Interviewer: The target is cytochrome c from an Acidobacteriota bacterium: MKRFAKASEFVFLTFLLATGWAGLSASSAQAKEPASTVFDAKCAMCHAKDGSGNTPMGKNMKVPDFRSKAVQSKSNADLATIIEKGKGMMPQYGSQFSKEEINDMVAYIRKLGAKK

The starting binder is a nanobody, numbered sequentially along its chain: QVKLQQSGGGLVQPGGSLRLSCAASESYFGNYAIGWYRQAPGNQRELVATIISGVTPGYADSVKGRFTISRDNAKNTVYLQMNNLEPGDTAVYYCNLYILGRDGSSYEYWGQGTQVTVSS

Co-folded model of the target and the binder:
């Protein structure tokens, strides 16, 4: 199992990648987790599952309700920047999320903020 | 029940440094947030630094660049390194631990408070 396997294992792996599957990119782009699943795992501790901020941590950090003008008046680009770079007590996520994942999260935040 | 034991406060001159400690009686992992709050006389308690599991630390603007939060997982202890202290940093400092279970249950714990006094 170690990297010190003989050259035959290395050459075998290289040939399989180069010859067998060049035209078969059978798996599309990596499947990504739904935005709701990522939000519940990474964001809801502070923002609540419904985006209200009604959690002990959210109240202590004074996070805004996603339905508020403070959140919904921001552009998609501004929201994406906040997620990527963080703001105040909110941590940055740019090292963990791709730009596509951040944009998906912005769309999800808009959905949560549209609920009454 | 997790207990949070604080230590490390005291009196220091402006420009000085202190390190606060917050030791938990039990290990915690999974989805958690641990942070430092401070409360000066006549003011509301404010969050100044936090570690959320799996993410970079967060800081209030008033302490950014001067305070550093860190965690020693082996000791279940969180530290607040406070540099370039100013009289405005004078407060009682509290650590807080919030744990979110996979079943949706949540637990919150507070340390007993540690006085920090910055005066010339």
């Amino acid at each position: 199992m170690k990297r010190f396997a003989k050259a035959s294992e290395f050459v075998f792996l290289t040939f399989l990648l180069a010859t067998g599957w060049a035209g078969l990119s059978a798996s599309s782009a990596q499947a990504k987790e739904p935005a709701s699943t990522v939000f519940d795992a990474k964001c809801a501790m502070c923002h609540a599952k419904d985006g209200s901020g009604n959690t002990p941590m959210g109240k202590n950090m004074k996070v805004p309700d996603f339905r508020s003008k403070a959140v919904q008046s921001k552009s998609n680009a501004d929201l994406a920047t906040i997620i990527e770079k963080g703001k105040g007590m909110m941590p940055q996520y740019g090292s963990q999320f791709s730009k596509e994942e951040i944009n998906d999260m912005v769309a999800y935040i808009r959905k949560l903020g549209a609920k009454k | 029940q997790v207990k949070l034991q604080q230590s490390g406060g005291g009196l220091v001159q402006p420009g000085g440094s202190l390190r606060l400690s917050c030791a938990a009686s039990e290990s915690y992992f999974g989805n958690y947030a641990i942070g430092w709050y401070r409360q000066a006389p006549g003011n509301q308690r404010e969050l100044v630094a936090t570690i959320i599991s799996g993410v970079t630390p967060g800081y209030a603007d008033s302490v950014k660049g001067r305070f550093t939060i860190s965690r020693d997982n082996a000791k279940n202890t969180v530290y607040l390194q406070m540099n370039n202290l100013e009289p405005g940093d004078t407060a009682v400092y509290y650590c807080n631990l919030y744990i979110l279970g996979r079943d949706g249950s949540s637990y919150e714990y507070w340390g007993q408070g540690t006085q920090v006094t910055v005066s010339s």

Designer: All the structures and binding effects here are computed, not measured.

Interviewer: Is predicted binding lower or higher after the binder replacements Tyr59Leu and Tyr98Glu?

Designer: Higher, and this becomes the working design. In CDR3, Tyr98 lies against target Met45, Pro56 and Met57. Glu98 still packs against the first two and hydrogen-bonds to the Met57 backbone, a plausible benefit of its carboxylate. In CDR2, Tyr59 only grazes target Gly88 and Met89, and Leu59 just Met89. Binder Ala33 loses its Met57 contact. Neither replacement can take sole credit.

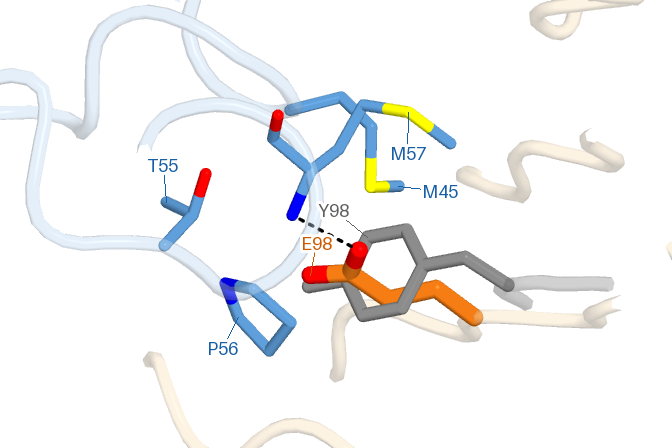
Tyr98Glu beside target Met45, Pro56 and Met57, with the old side chain gray, the new one orange and target residues blue. Throughout, dashed lines are the polar contacts of just the one model drawn; the text follows the consensus of the predictions, so the two can differ.

Interviewer: True or false: Asn31Ser, Thr50Asp and Ser53Asp would boost predicted affinity.

Designer: False; it falls sharply, and no reliable binding arrangement emerges. Asn31 in CDR1 and Ser53 in CDR2 only brush the target around Ala41, while Thr50 packs against target Met57. Putting a charge against that methionine may be costly, though the replacements aren't separated.

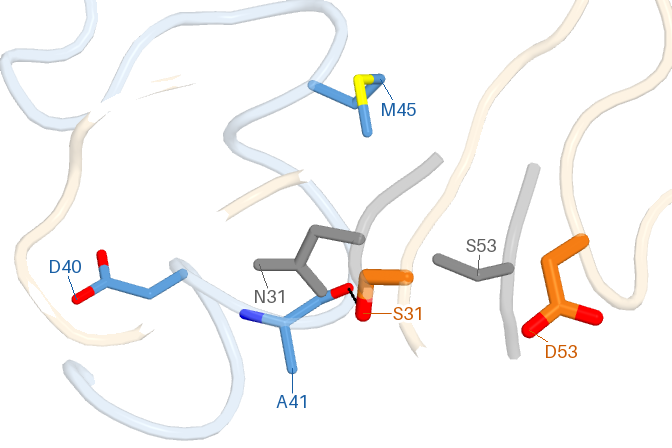
Asn31Ser and Ser53Asp near target Asp40, Ala41 and Met45.

Interviewer: Do Ala33Leu, Val55Trp and Thr56Val raise, lower or preserve predicted binding?

Designer: They lower it greatly, leaving the binder's position uncertain. In the working design, Ala33 in CDR1 meets target Met45, Val55 in CDR2 nestles against target Lys42, Pro91 and Tyr93, and Thr56 skims Pro91 and Gln96. Leucine and tryptophan both add bulk at existing contacts, so crowding is a reasonable guess.

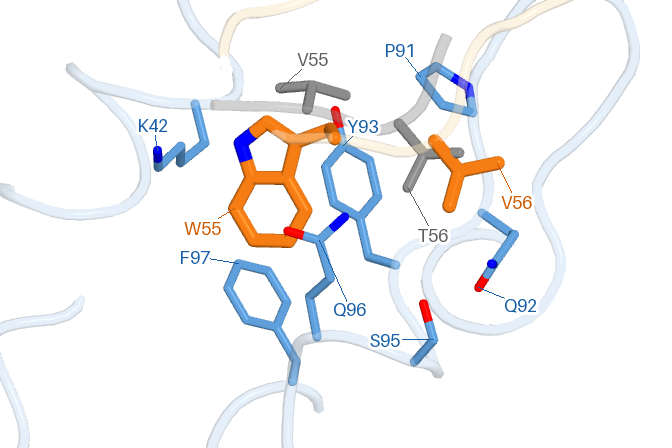
Val55Trp and Thr56Val near target Lys42, Pro91, Tyr93 and Gln96.

Interviewer: Is modelled binding lower or higher after Asn96His?

Designer: Neither; it is essentially the same. Neither side chain at this CDR3 position keeps in touch with the target. Binder Ser106 picks up a contact with target Pro56 without evident benefit, and we keep Asn96.

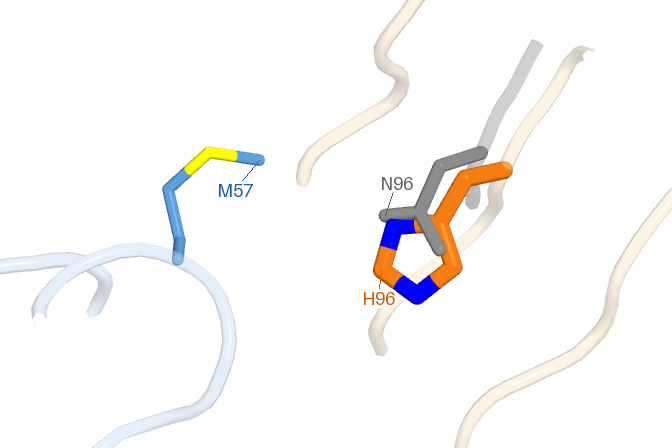
Asn96His with target Met57.

Interviewer: True or false: Asn31Gln with Glu98Lys would increase computed affinity.

Designer: False; it drops steeply, with no dependable model of the complex. Asn31 makes only glancing contacts, but Glu98 accepts a hydrogen bond from the target's Met57 backbone. Lysine reverses the charge and cannot accept that bond, which makes it the likelier cause.

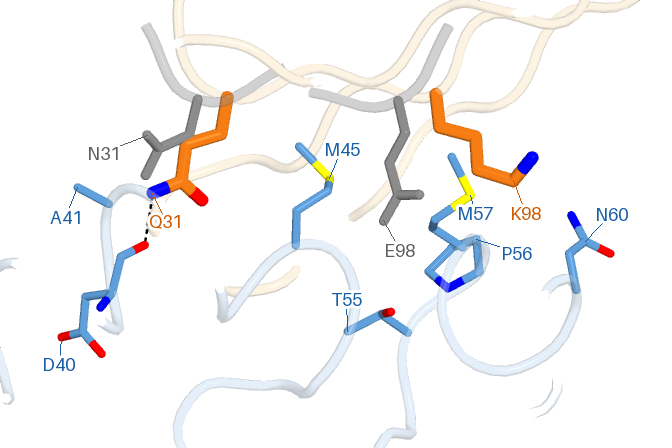
Glu98Lys and Asn31Gln near target Asp40, Ala41, Met45, Pro56 and Met57.

Interviewer: Do Gly54Ser and Leu59Asn raise, lower or preserve expected binding?

Designer: They preserve it, so the working design stands. In CDR2, Ser54 retains glycine's backbone hydrogen bond to target Lys42 and adds a bond to the Ala41 backbone. Asn59 grazes target Met89 as leucine does, and binder Ser106 again meets target Pro56. An extra hydrogen bond need not help, perhaps because it replaces one to water.

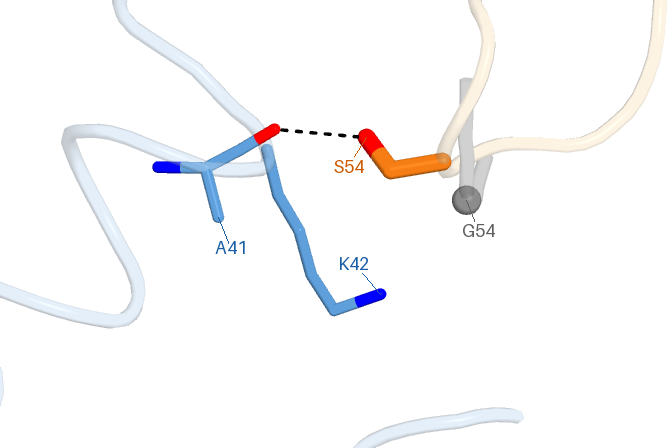
Gly54Ser beside target Ala41 and Lys42.

Interviewer: Is predicted binding lower or higher after Ala33Phe, Thr56Glu and Leu59Gln?

Designer: Much lower, and the binder has no settled placement. Thr56 and Leu59 have only light contacts to lose, whereas Ala33 sits directly against target Met45. I suspect a ring is too large there, although the other replacements could contribute.

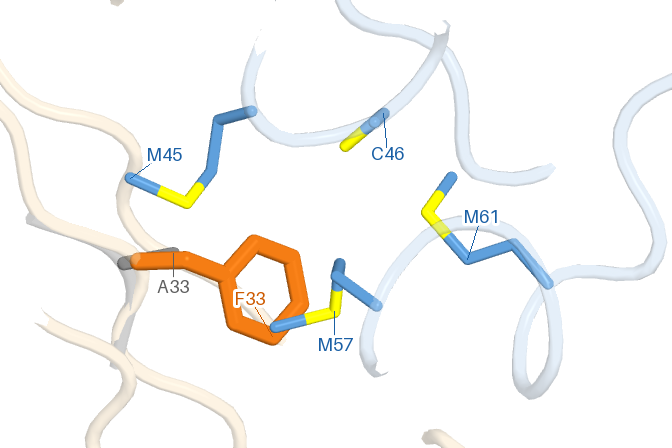
Ala33Phe, laid onto the earlier design's pose, near target Met45, Cys46, Met57 and Met61.

Interviewer: True or false: Thr56Ser would improve modelled affinity.

Designer: False; it stays level, and we keep threonine. Thr56 lightly touches target Pro91 and Gln96, and serine does the same while also brushing Gln92. Threonine's methyl group seems to contribute little here.

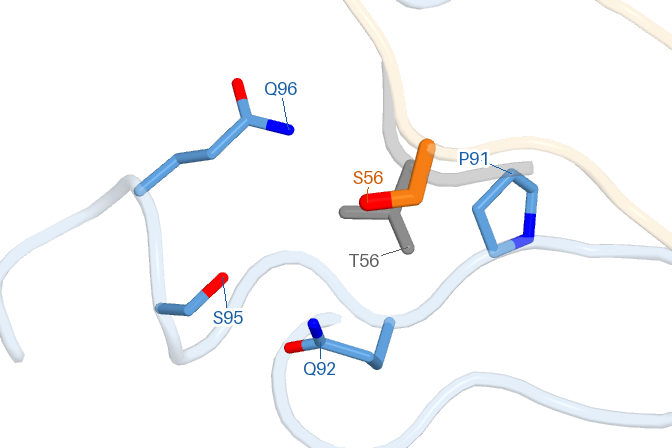
Thr56Ser near target Pro91, Gln92 and Gln96.

Interviewer: Does Ala33Tyr raise, lower or preserve predicted binding?

Designer: It lowers it severely, and no convincing complex forms in the prediction. This time position 33 changes alone. Alanine's methyl group already reaches target Met45, so there is probably no room for a ring. That also fits the earlier losses involving leucine and phenylalanine.

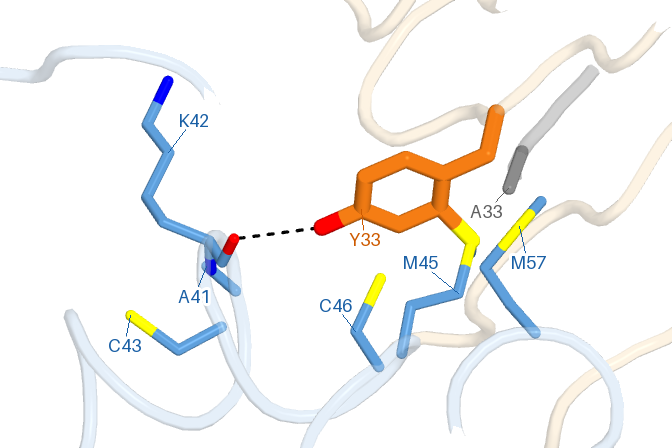
Ala33Tyr among target Ala41, Met45, Cys46 and Met57.

Interviewer: Is computed binding lower or higher after Leu100Trp?

Designer: Far lower, with the docking left unresolved. Leu100 in CDR3 rests on the target's helical Ala44 and Met45. Tryptophan is also hydrophobic, but its broad, rigid rings presumably fit this surface poorly.

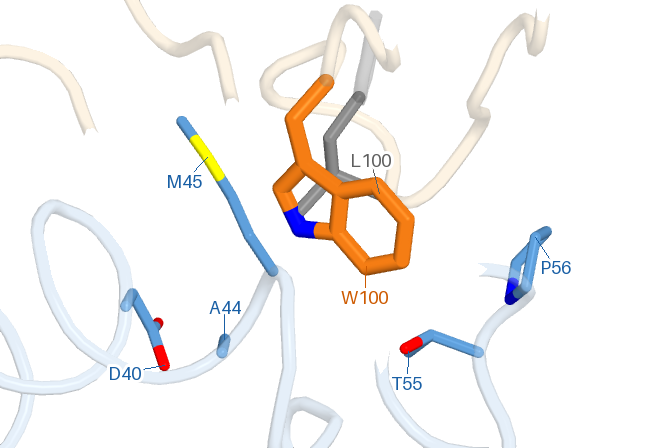
Leu100Trp near target Ala44, Met45 and Pro56.

Interviewer: True or false: Gly54Lys would boost expected affinity.

Designer: False; it holds steady, and glycine stays. The hydrogen bond to target Lys42 uses the binder's backbone and survives with lysine, as it does with serine. That may explain why such different side chains are tolerated.

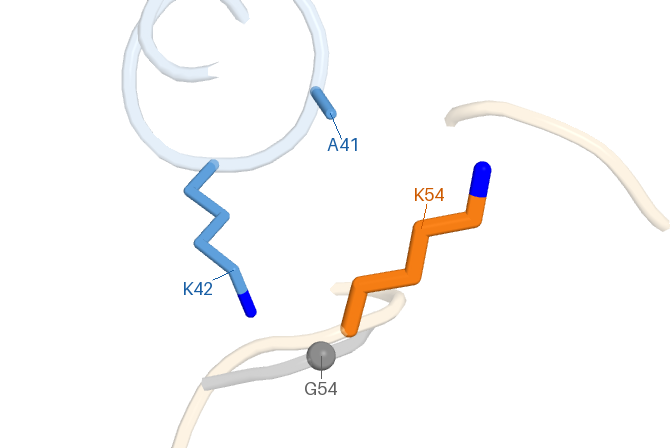
Gly54Lys beside target Ala41 and Lys42.

Interviewer: Do Asn31Phe, Glu98Arg and Gly104Gln raise, lower or preserve modelled binding?

Designer: They lower it drastically, and the binder's orientation becomes unclear. Asn31 only skims the target, as Gly104 in CDR3 does at target Lys49. Glu98 has more to lose, with its packing and its bond to the Met57 backbone. A positive charge at 98 again accompanies a large loss, though again alongside a change at 31.

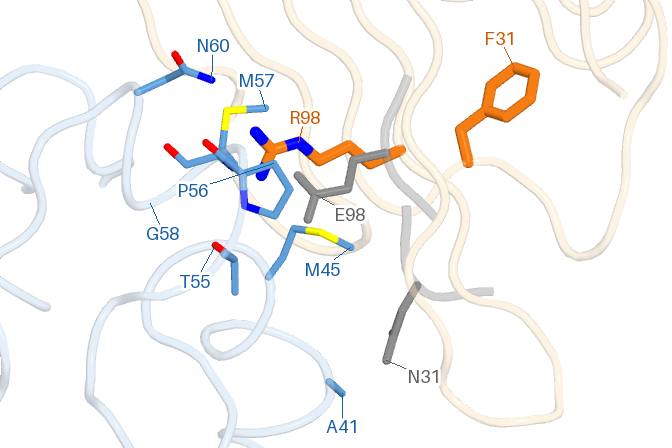
Glu98Arg and Asn31Phe, laid onto the earlier design's pose, near target Ala41, Met45, Pro56 and Met57.

Interviewer: Is predicted binding lower or higher after Thr50Leu and Leu100Phe?

Designer: Much lower, without a trustworthy arrangement to inspect. Thr50 in CDR2 already meets target Met57, and Leu100 covers target Ala44 and Met45. Both replacements enlarge those side chains, and either could spoil the fit. The phenylalanine recalls the result with tryptophan.

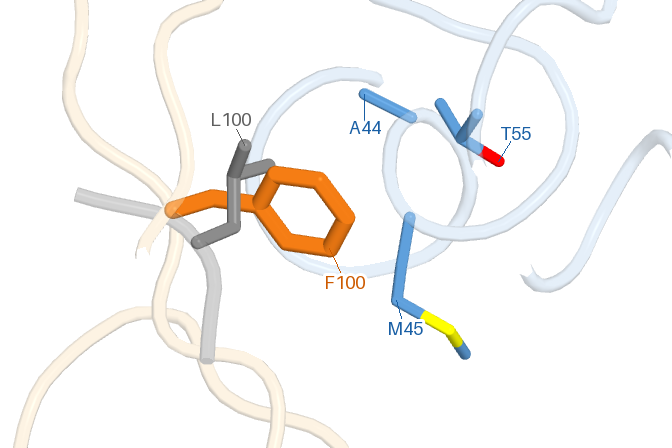
Leu100Phe near target Ala44, Met45 and Thr55.

Interviewer: True or false: Asn31Ile would increase predicted affinity.

Designer: True; it goes up, and Ile31 joins the working design. Where asparagine merely brushes target Asp40, Ala41 and Met45, isoleucine packs against Asp40 and Ala41. Its branched, nonpolar side chain likely covers this helix surface better. Binder Leu100 also gains contact with target Lys49, and Ser106 with target Pro56, although framework Tyr37 loses its hydrogen bond to target Asn60.

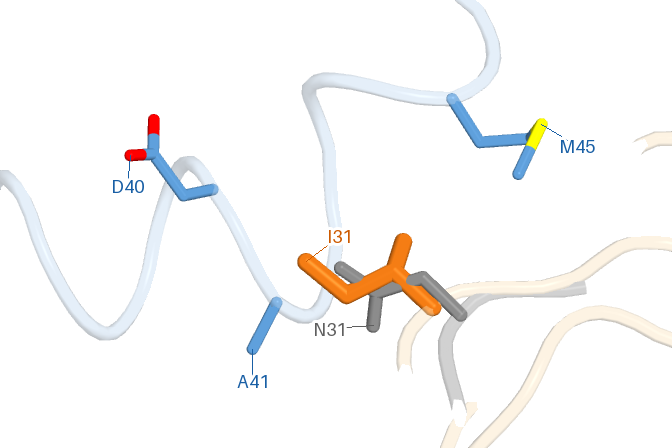
Asn31Ile beside target Asp40, Ala41 and Met45.

Interviewer: Do Thr56Asn and Gly58Ser raise, lower or preserve computed binding?

Designer: They raise it, and both are carried forward. Thr56 by now hydrogen-bonds to target Gln96, while Asn56 only grazes Gln92 and Gln96. However, Ser58 turns glycine's faint contact with target Met89 into a hydrogen bond to its backbone. The binder's framework residues Arg45 and Leu47 also gain backbone bonds to target Asn60. The new hydroxyl is a plausible contributor, but its effect isn't isolated.

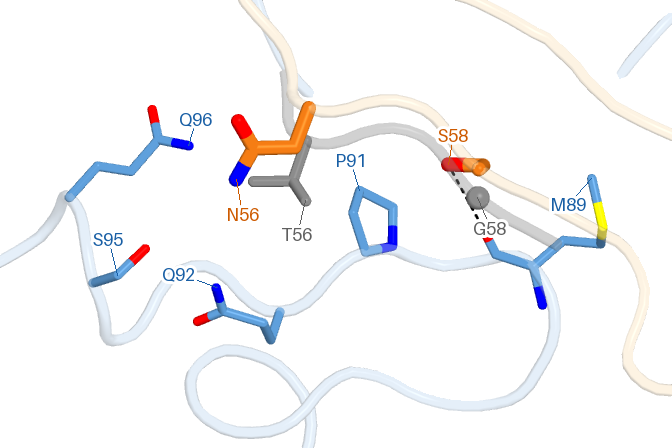
Thr56Asn and Gly58Ser near target Met89, Pro91, Gln92 and Gln96.

Interviewer: Is modelled binding lower or higher after Ile34Met and Ser106Ile?

Designer: Neither; it is about the same, and the pair is set aside. Position 34 in CDR1 has no lasting target contact either way. In CDR3, Ile106 extends serine's contact with target Pro56 to Thr55. Binder Ile52 and Glu98 gain packing against target Met57, but Glu98 loses its hydrogen bond there and its Met45 contact, and Leu100 leaves target Ala44. The gains and losses may cancel.

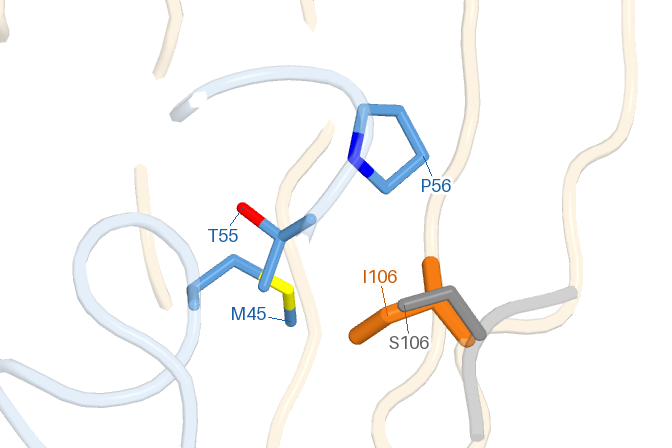
Ser106Ile near target Met45, Thr55 and Pro56.

Interviewer: True or false: Ala33Thr, Thr50Leu and Leu100Phe would boost expected affinity.

Designer: False; it falls a long way, though the contacts can still be read. Thr33 keeps target Met45 but loses alanine's contact with Met57. Leu50 only skims Met57 and Met89, where threonine packs against Met57. Phe100 holds Met45 but gives up leucine's contacts with target Ala44 and Lys49. Elsewhere, some contacts go while new ones appear, including a bond from binder Asn56 to target Ser95. Each larger side chain packs less well, suggesting a poorer fit.

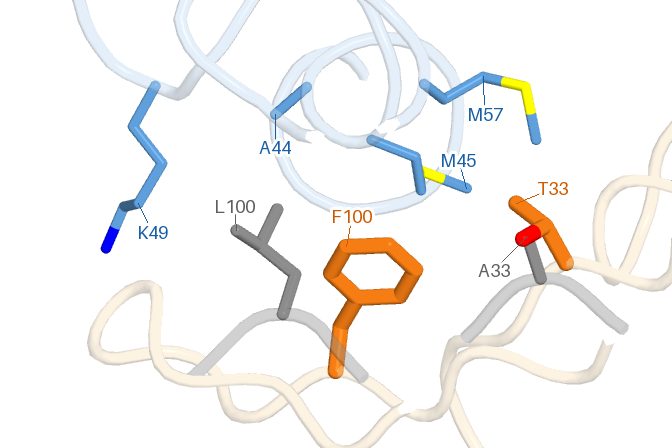
Leu100Phe and Ala33Thr near target Ala44, Met45, Lys49 and Met57.

Interviewer: Do Phe29Ser and Ser106Ile raise, lower or preserve predicted binding?

Designer: They lower it greatly. Ile106 reaches target Met45 and Thr55 as well as Pro56, and binder Ile31 trades target Asp40 for Met45, while binder Ile52 and Glu98 lose Met45. Position 29 has no steady target contact before or after, so the contacts explain little. Since Ile106 is tolerated alongside Met34, I infer that Phe29 may support the CDR1 loop from within.

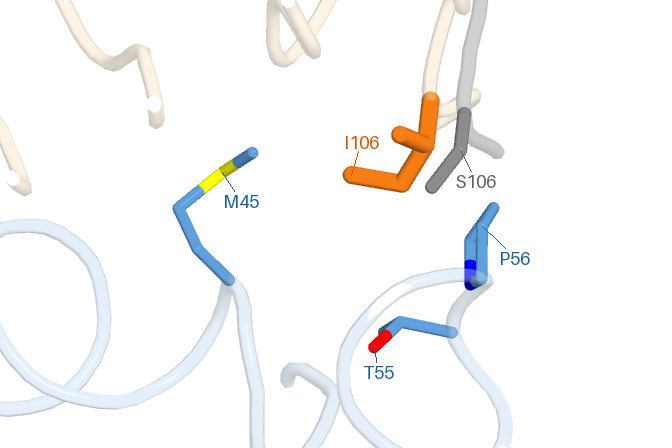
Ser106Ile with target Met45, Thr55 and Pro56.

Interviewer: Is computed binding lower or higher after Tyr28Ile, Ile34Met and Ser106Ile?

Designer: Higher, and all are kept. Ile106 again adds target Thr55 to Pro56, and binder Asn56 gains a hydrogen bond to the target's Gln92 backbone. Glu98 swaps its bond to Met57 for packing, and both it and Ala33 lose target Met45. The other two replacements are neutral without Tyr28Ile, so it appears to make the difference in this combination. Yet neither 28 nor 34 holds a target contact, and an effect on CDR1's shape is only a guess.

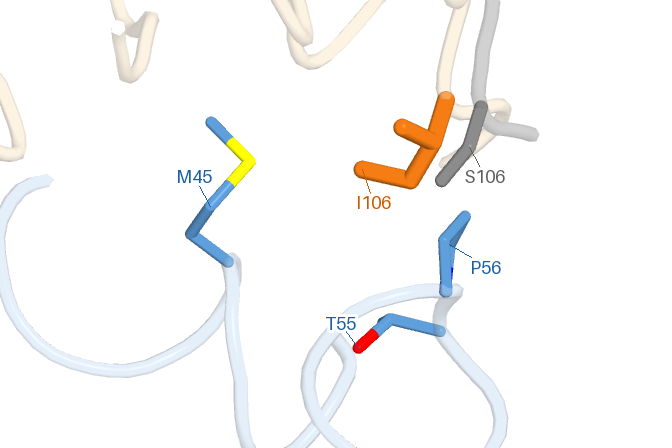
Ser106Ile beside target Met45, Thr55 and Pro56.

Interviewer: Which design comes out best overall?

Designer: This last one, which carries Tyr28Ile, Asn31Ile, Ile34Met, Thr56Asn, Gly58Ser, Tyr59Leu, Tyr98Glu and Ser106Ile. It is predicted to bind far better than the start, with a confidently modelled interface.

Its sequence is: QVKLQQSGGGLVQPGGSLRLSCAASESIFGIYAMGWYRQAPGNQRELVATIISGVNPSLADSVKGRFTISRDNAKNTVYLQMNNLEPGDTAVYYCNLEILGRDGSIYEYWGQGTQVTVSS

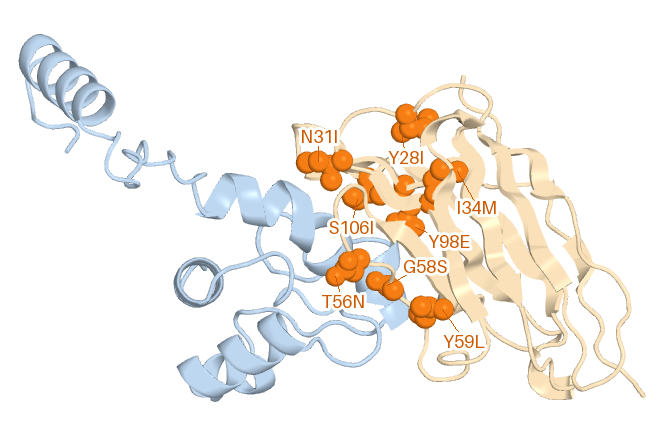
The whole final complex, with the target pale blue, the binder pale orange and side chains that differ from the start as orange spheres.

Interviewer: What does this target want from a binder?

Designer: The predictions favor compact side chains against a methionine-rich surface. Binder Ala33, Leu47, Thr50 and Glu98 surround target Met57, Leu47 also meets Met61 and Met89, and Ile52 covers Met45. Aliphatic residues suit the neighboring patches, with Ile31 on target Ala41, Val55 on Pro91 and Tyr93, Leu100 on Lys49, and Ile106 on Thr55 and Pro56.

They also favor small polar side chains where the target offers its backbone, as with binder Ser58 at Met89 and Asn56 at Gln92. The binder's own backbone bonds to target Lys42 and Gln96 through Gly54, and to Asn60 through Arg45 and Leu47. Positions 54, 59 and 96 tolerate the changes tried, apart from glutamine at 59, which is never separated from a change at 33.

The clearest things to avoid are tyrosine at 33 and tryptophan at 100, each sharply lowering predicted binding on its own. Combined replacements also warn against other bulk at 33, 50, 55 and 100, aspartate at 50, a positive charge at 98, and losing Phe29.